The target is subunit F of a V-type ATP synthase from Thermoproteota: MPASGSQYNTIFKSIWLRGLSRDHSLSEKRIAVIADEYVATAFKIIGVESYVVKNAGEAALKLRELLKREDIGIIFVASEFFDSKEVEDIVKLAKREKPEILVSKLPTPRNPGKPIDMRKKLLQALGIG

The starting design is an 80-residue minibinder: SRKLSKQTVRVAKVFLIMAKMYDPNNPPVRELIEEALEMLEKGEPSKEEALEFLMKIEEKSSNPVSRSLVSLAMIVVVIL

The site combines hydrophobic strand residues of the target (I31, I74, F76, L106), helical ones (W16, L20, F43, I46) and a proline-rich stretch beginning at P107. The binder meets it with helices 1, 3 and 4. All structures and binding effects described here are computed, with no measurement behind them. Each variant is built on the incumbent, the best design so far, and compared with it.

The first variant, S1D with F15K, ranks far worse. Binder position 1 makes no lasting contact in either form. Binder F15 lies against target F76 and L106, whereas lysine keeps only F76 and the binder docks differently. A charge is probably costly on this hydrophobic patch.

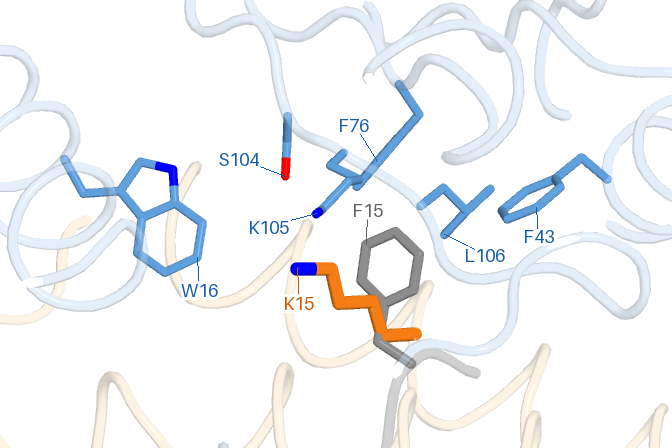
F15K near target F43, F76 and L106, with the old side chain gray, the new one orange and target residues blue. These views use one predicted model apiece and draw its polar contacts as dashes; the text follows the consensus of the predictions, so the two can differ.

Y22L with E59A is predicted to diminish binding sharply. Binder Y22 hydrogen-bonds to the backbone of target T108 and P109 and rests on P112, while leucine retains only P109. In helix 3, alanine gives up the hydrogen bond from binder E59 to target N9. Either loss could matter.

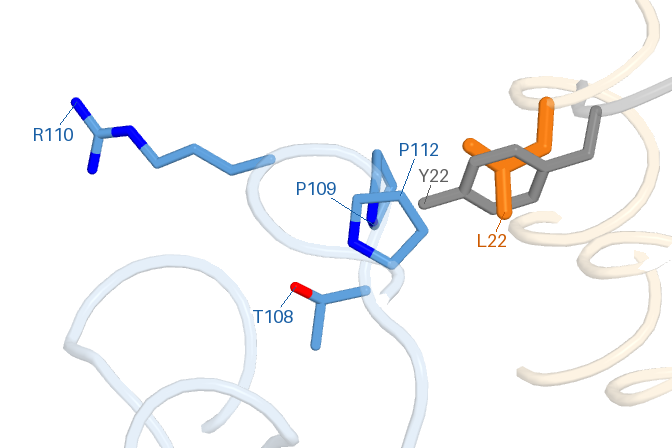
Y22L beside target T108, P109 and P112.

Combining E48L and L72Y brings a large predicted loss. Binder residue 48 trades target L20 for W16. In helix 4, L72 sits against target F76 and I116, while the bulkier tyrosine reaches F76, K105, P107 and M118. Helix 1 loses contacts with target I46 and P109, so the ring may fit only at its neighbors' expense.

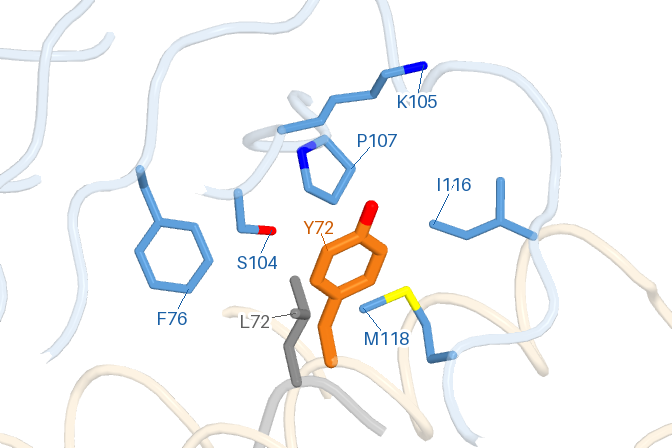
L72Y among target F76, K105, P107, I116 and M118.

Y22F plus L80I ranks better. Phenylalanine cannot make tyrosine's hydrogen bonds, yet it lies along target T108, P109 and P112, suggesting that nonpolar contact suffices there. At the binder's C-terminus, isoleucine keeps target K29, I31 and I74 but releases L26. The contacts do not clearly explain the gain, and both mutations pass into the new incumbent.

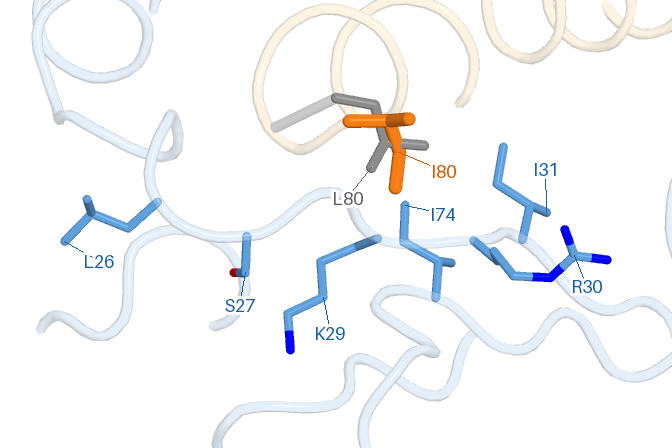
L80I near target L26, K29, I31 and I74.

F15D and I79Q together score far below the incumbent. Aspartate only grazes target F76, where phenylalanine covers F43, F76 and L106. Binder I79 touches target I74 and A125, but glutamine scarcely reaches A125. The binder shifts, plausibly because polar groups have replaced hydrophobic anchors.

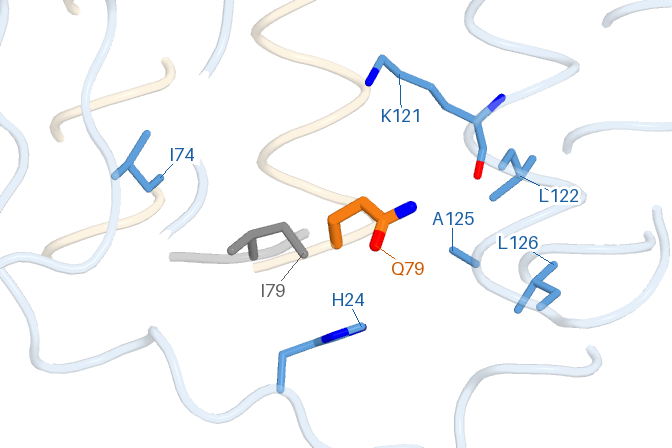
I79Q near target I74 and A125.

E48Y with V65L is predicted to be tolerated, with no real change. The tyrosine adds target L17 to L20, and the leucine adds target P115 to P112. Contacts with target I46 and T108 disappear elsewhere, perhaps canceling any benefit. As with every tie, the incumbent stays.

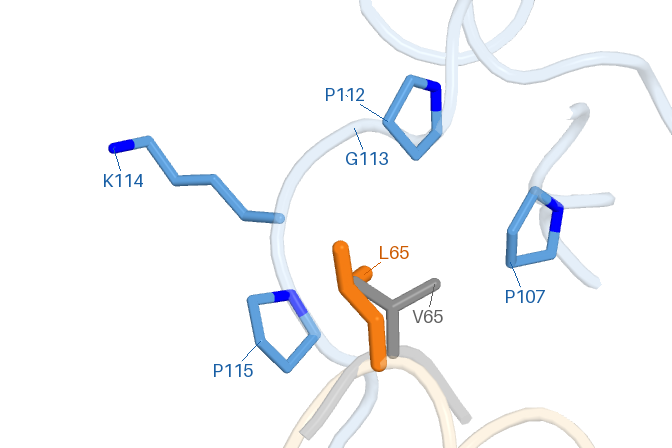
V65L beside target P112 and P115.

The pair F22M and E52M ranks about level. Methionine at binder position 22 holds target P109 and P112, and binder M18 takes over T108, so a ring seems dispensable. Position 52 goes from no lasting contact to a brush with target L17.

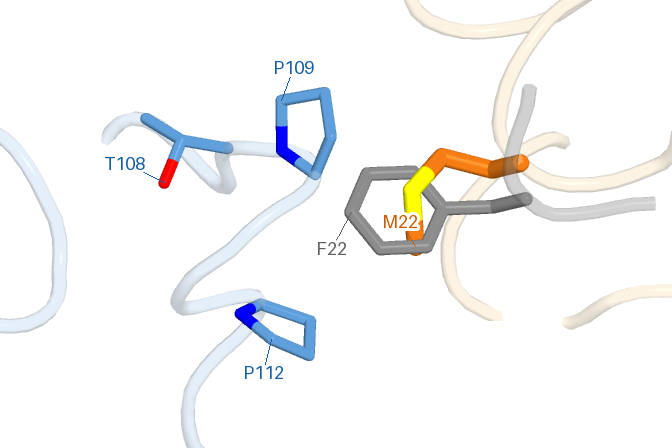
F22M beside target T108, P109 and P112.

M55Y with L72N also leaves predicted binding essentially unchanged. Binder residue 55 moves from target K13 and W16 to N9, F12 and K13, hydrogen-bonding to the N9 backbone. Asparagine at 72 gives up target I116, keeps F76, and hydrogen-bonds to S104 and the K105 backbone. Binder Q7 meanwhile loses target K29 and R30, a possible offset. Neither mutation is adopted from this variant.

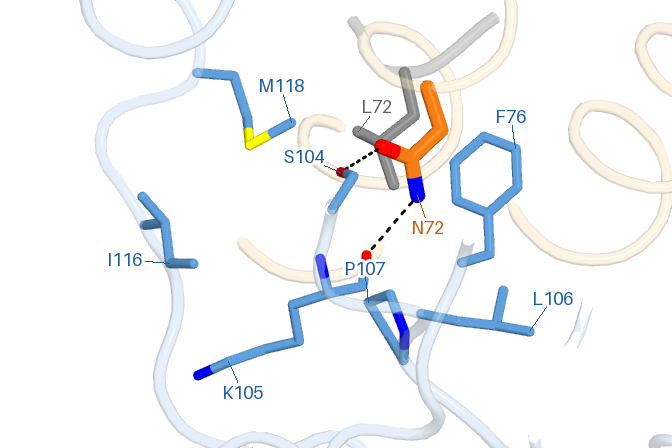
L72N near target F76, S104 and K105.

S68D and M74I score on a par with the incumbent. Aspartate preserves serine's hydrogen bond to the backbone of target I116 and adds contact with M118. Binder residue 74 exchanges target W16 for F12, while helix 3 loses some of its hold on target L20.

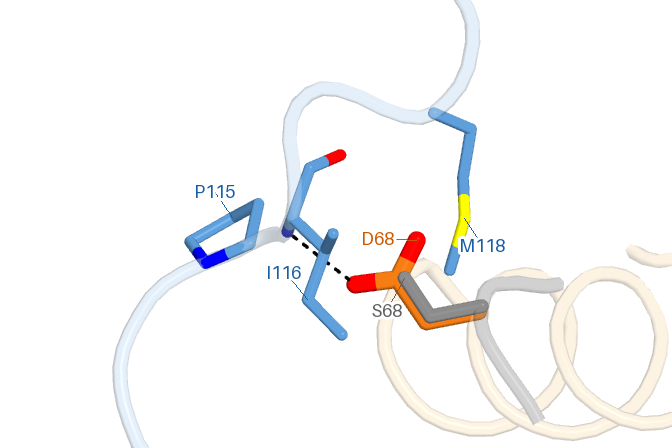
S68D beside target I116 and M118.

S68K with I75V is predicted to be severely damaging. Lysine loses the hydrogen bond to target I116 and only skims P107. Binder I75 contacts target W16, M118 and K121, but valine meets F12 instead as the binder shifts. Losing the short hydrogen-bonding side chain at 68 may contribute.

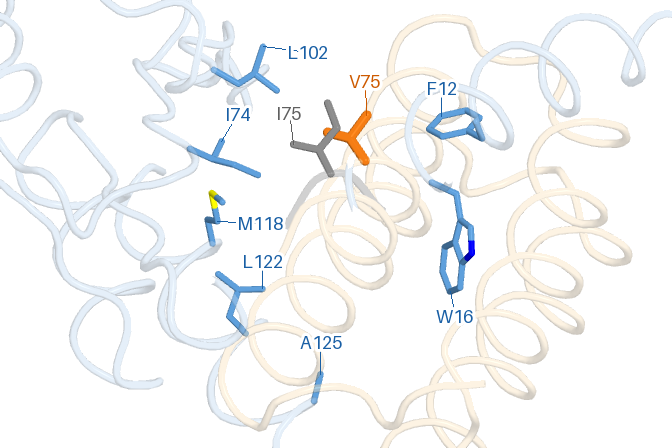
I75V with target F12, W16 and M118.

F22N paired with V78F ranks worse. Asparagine loses the hold on target T108, P109 and P112, which appear to prefer a larger, less polar partner. Binder V78 nestles against target W16, G19 and L20, whereas phenylalanine reaches I15, L20, L122 and L126 in a displaced pose.

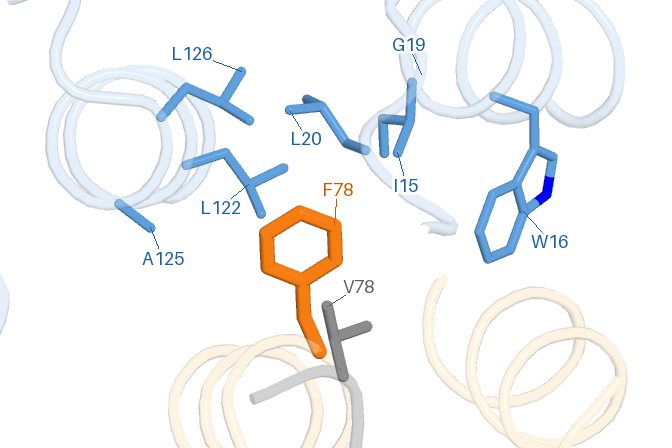
V78F among target I15, W16, L20, L122 and L126.

A steep predicted loss follows from S68V with V78M. Valine has no hydroxyl for the target I116 backbone and ends up against Y8 and P107. Methionine leaves V78's partners for target F12 and I15. Both enlargements at 78 accompany a shifted binder, hinting at limited room, although neither is tested alone.

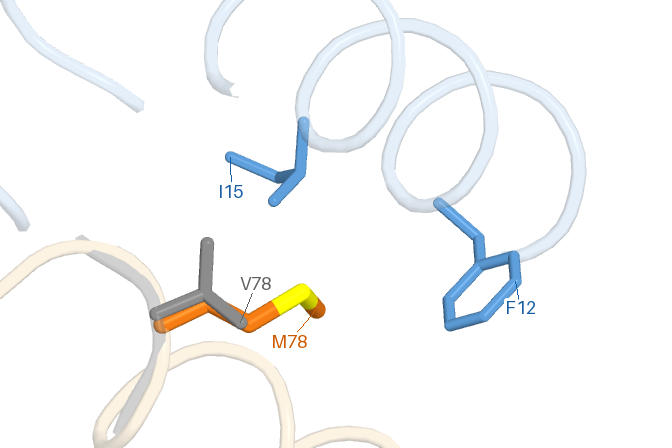
V78M near target F12 and I15, with the old binder superimposed on the new pose.

L72N combined with I75A is predicted to boost binding. Asparagine again touches target F76 and hydrogen-bonds to S104 and the K105 backbone. Alanine abandons target W16, M118 and K121, lying only lightly against I74 and L102. The binder resettles: its I79 gains target G73 and L102, and its Q7 swaps backbone hydrogen bonds to target K29 and I31 for one to G47.

Since L72N merely ties when paired with M55Y, its partner seems to matter. Alanine may let helix 4 settle closer to the target's strands, but it is never tested alone. L72N and I75A both join the incumbent.

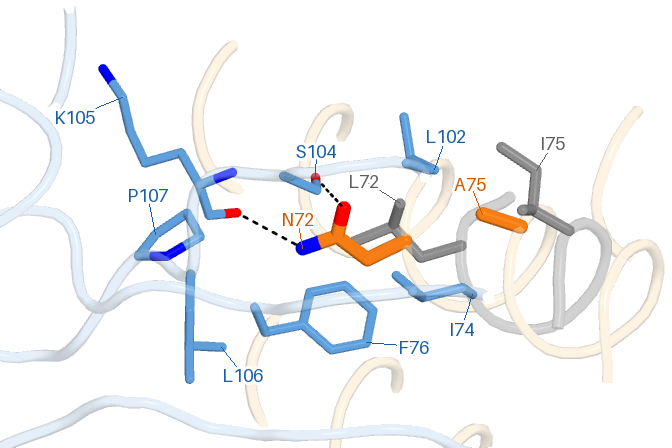
L72N and I75A near target I74, F76, L102, S104 and K105.

R2Y with R10M makes no appreciable difference to the ranking. Binder residue 2 goes from grazing target S25 to contacting L20, and the pose shifts. Methionine at 10 meets target I46 just as arginine does, suggesting that this contact needs no charge.

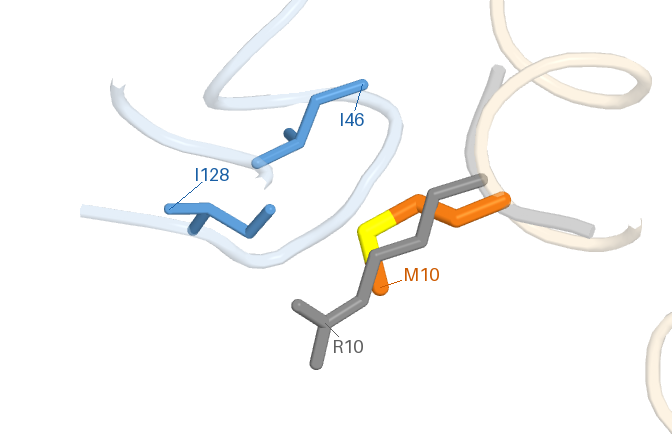
R10M beside target I46.

V14P and L69N score below the incumbent. Binder V14 now touches target F43, L122 and L126, but proline keeps only L126 and may distort helix 1, since it lacks a backbone NH. Asparagine at 69 nearly loses leucine's contact with target P107, and the binder moves.

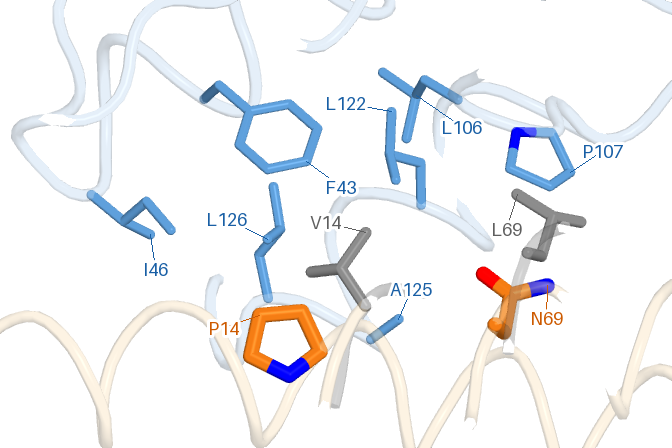
V14P and L69N near target F43, P107, L122 and L126.

For V14L with I17K, the predicted effect is neutral. Leucine keeps target F43 and trades L122 and L126 for I46. Lysine loses binder I17's contacts with target L122 and A125. The shifted binder regains contacts with target W16 and L20, which may compensate.

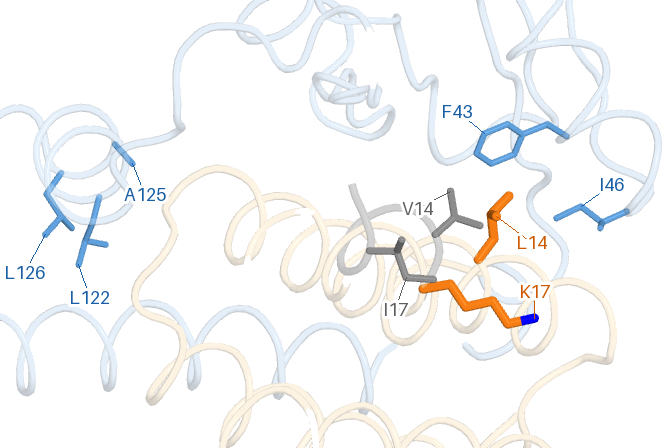
V14L and I17K near target F43, I46, L122 and A125.

F15Y with L69R ranks far worse. The complex cannot be modeled reliably, so the new contacts are unknown. A hydroxyl amid target F43, F76 and L106 could be unfavorable, as could a charge replacing leucine against target P107.

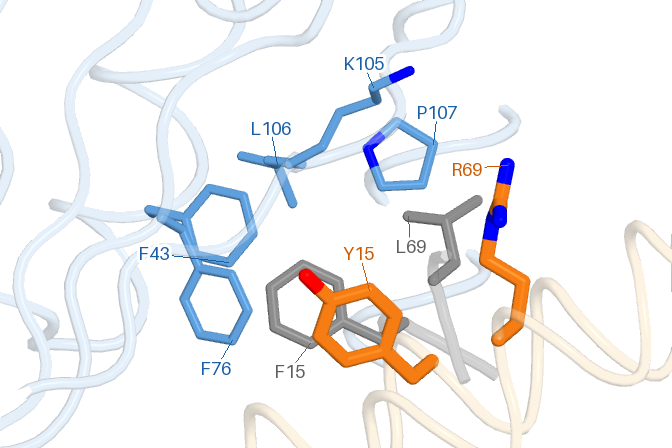
F15Y and L69R with target F43, F76, L106 and P107.

F15I with L51M holds even with the incumbent. Isoleucine retains only target F76, but binder M18 picks up L106 and T108. Methionine at 51 reaches target F12 and W16, where leucine has no lasting contact. Together with the earlier lysine, aspartate and tyrosine variants, this suggests that position 15 needs nonpolar character more than aromaticity.

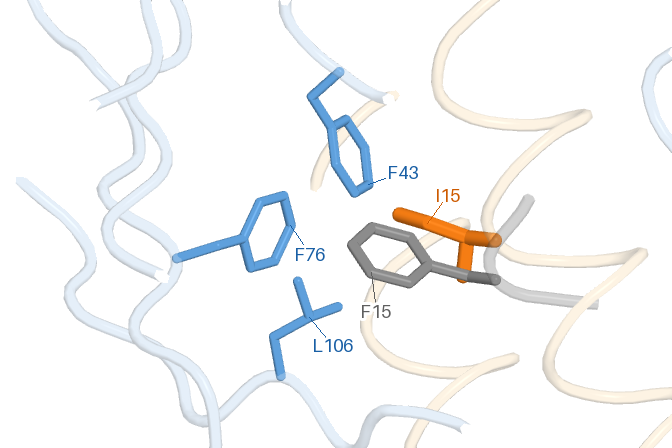
F15I near target F43, F76 and L106.

The best design overall carries Y22F, L72N, I75A and L80I. It ranks far better than the start, and its interface is predicted with confidence: SRKLSKQTVRVAKVFLIMAKMFDPNNPPVRELIEEALEMLEKGEPSKEEALEFLMKIEEKSSNPVSRSLVSNAMAVVVII

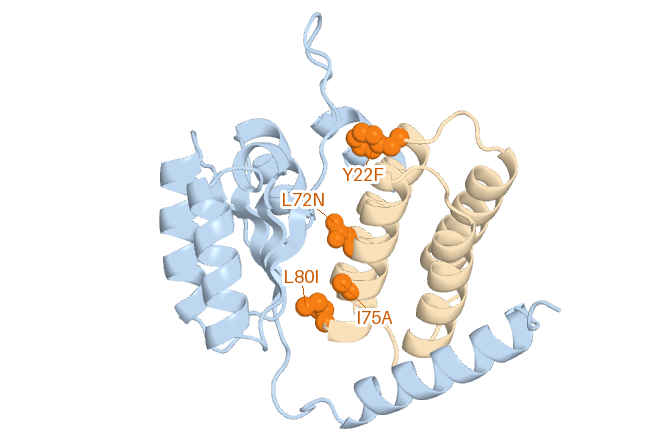
The final complex, with the target pale blue, the binder pale orange and the changed side chains as orange spheres.

The predictions favor a mostly hydrophobic interface on binder helices 1 and 4. Position 15 suits phenylalanine, or possibly isoleucine, against target F76. Position 14 suits valine or leucine near target F43, and leucine at 69 covers target P107. Isoleucines at 79 and 80 engage the strand surface around target I74. The favored polar feature is asparagine at 72, hydrogen-bonding to target S104 and K105, together with alanine at 75. Before that pair resettles the binder, the better-ranked variants also have phenylalanine or methionine at 22, serine or aspartate at 68, and valine at 78.

Because the mutations come in pairs, the cautions are inferences. The predictions argue against charged or polar groups at 15, 69 and 79, proline at 14, tyrosine at 72, bulk at 78, and lysine or valine at 68. Extra contacts alone do not reliably raise predicted binding, as they often come with losses elsewhere.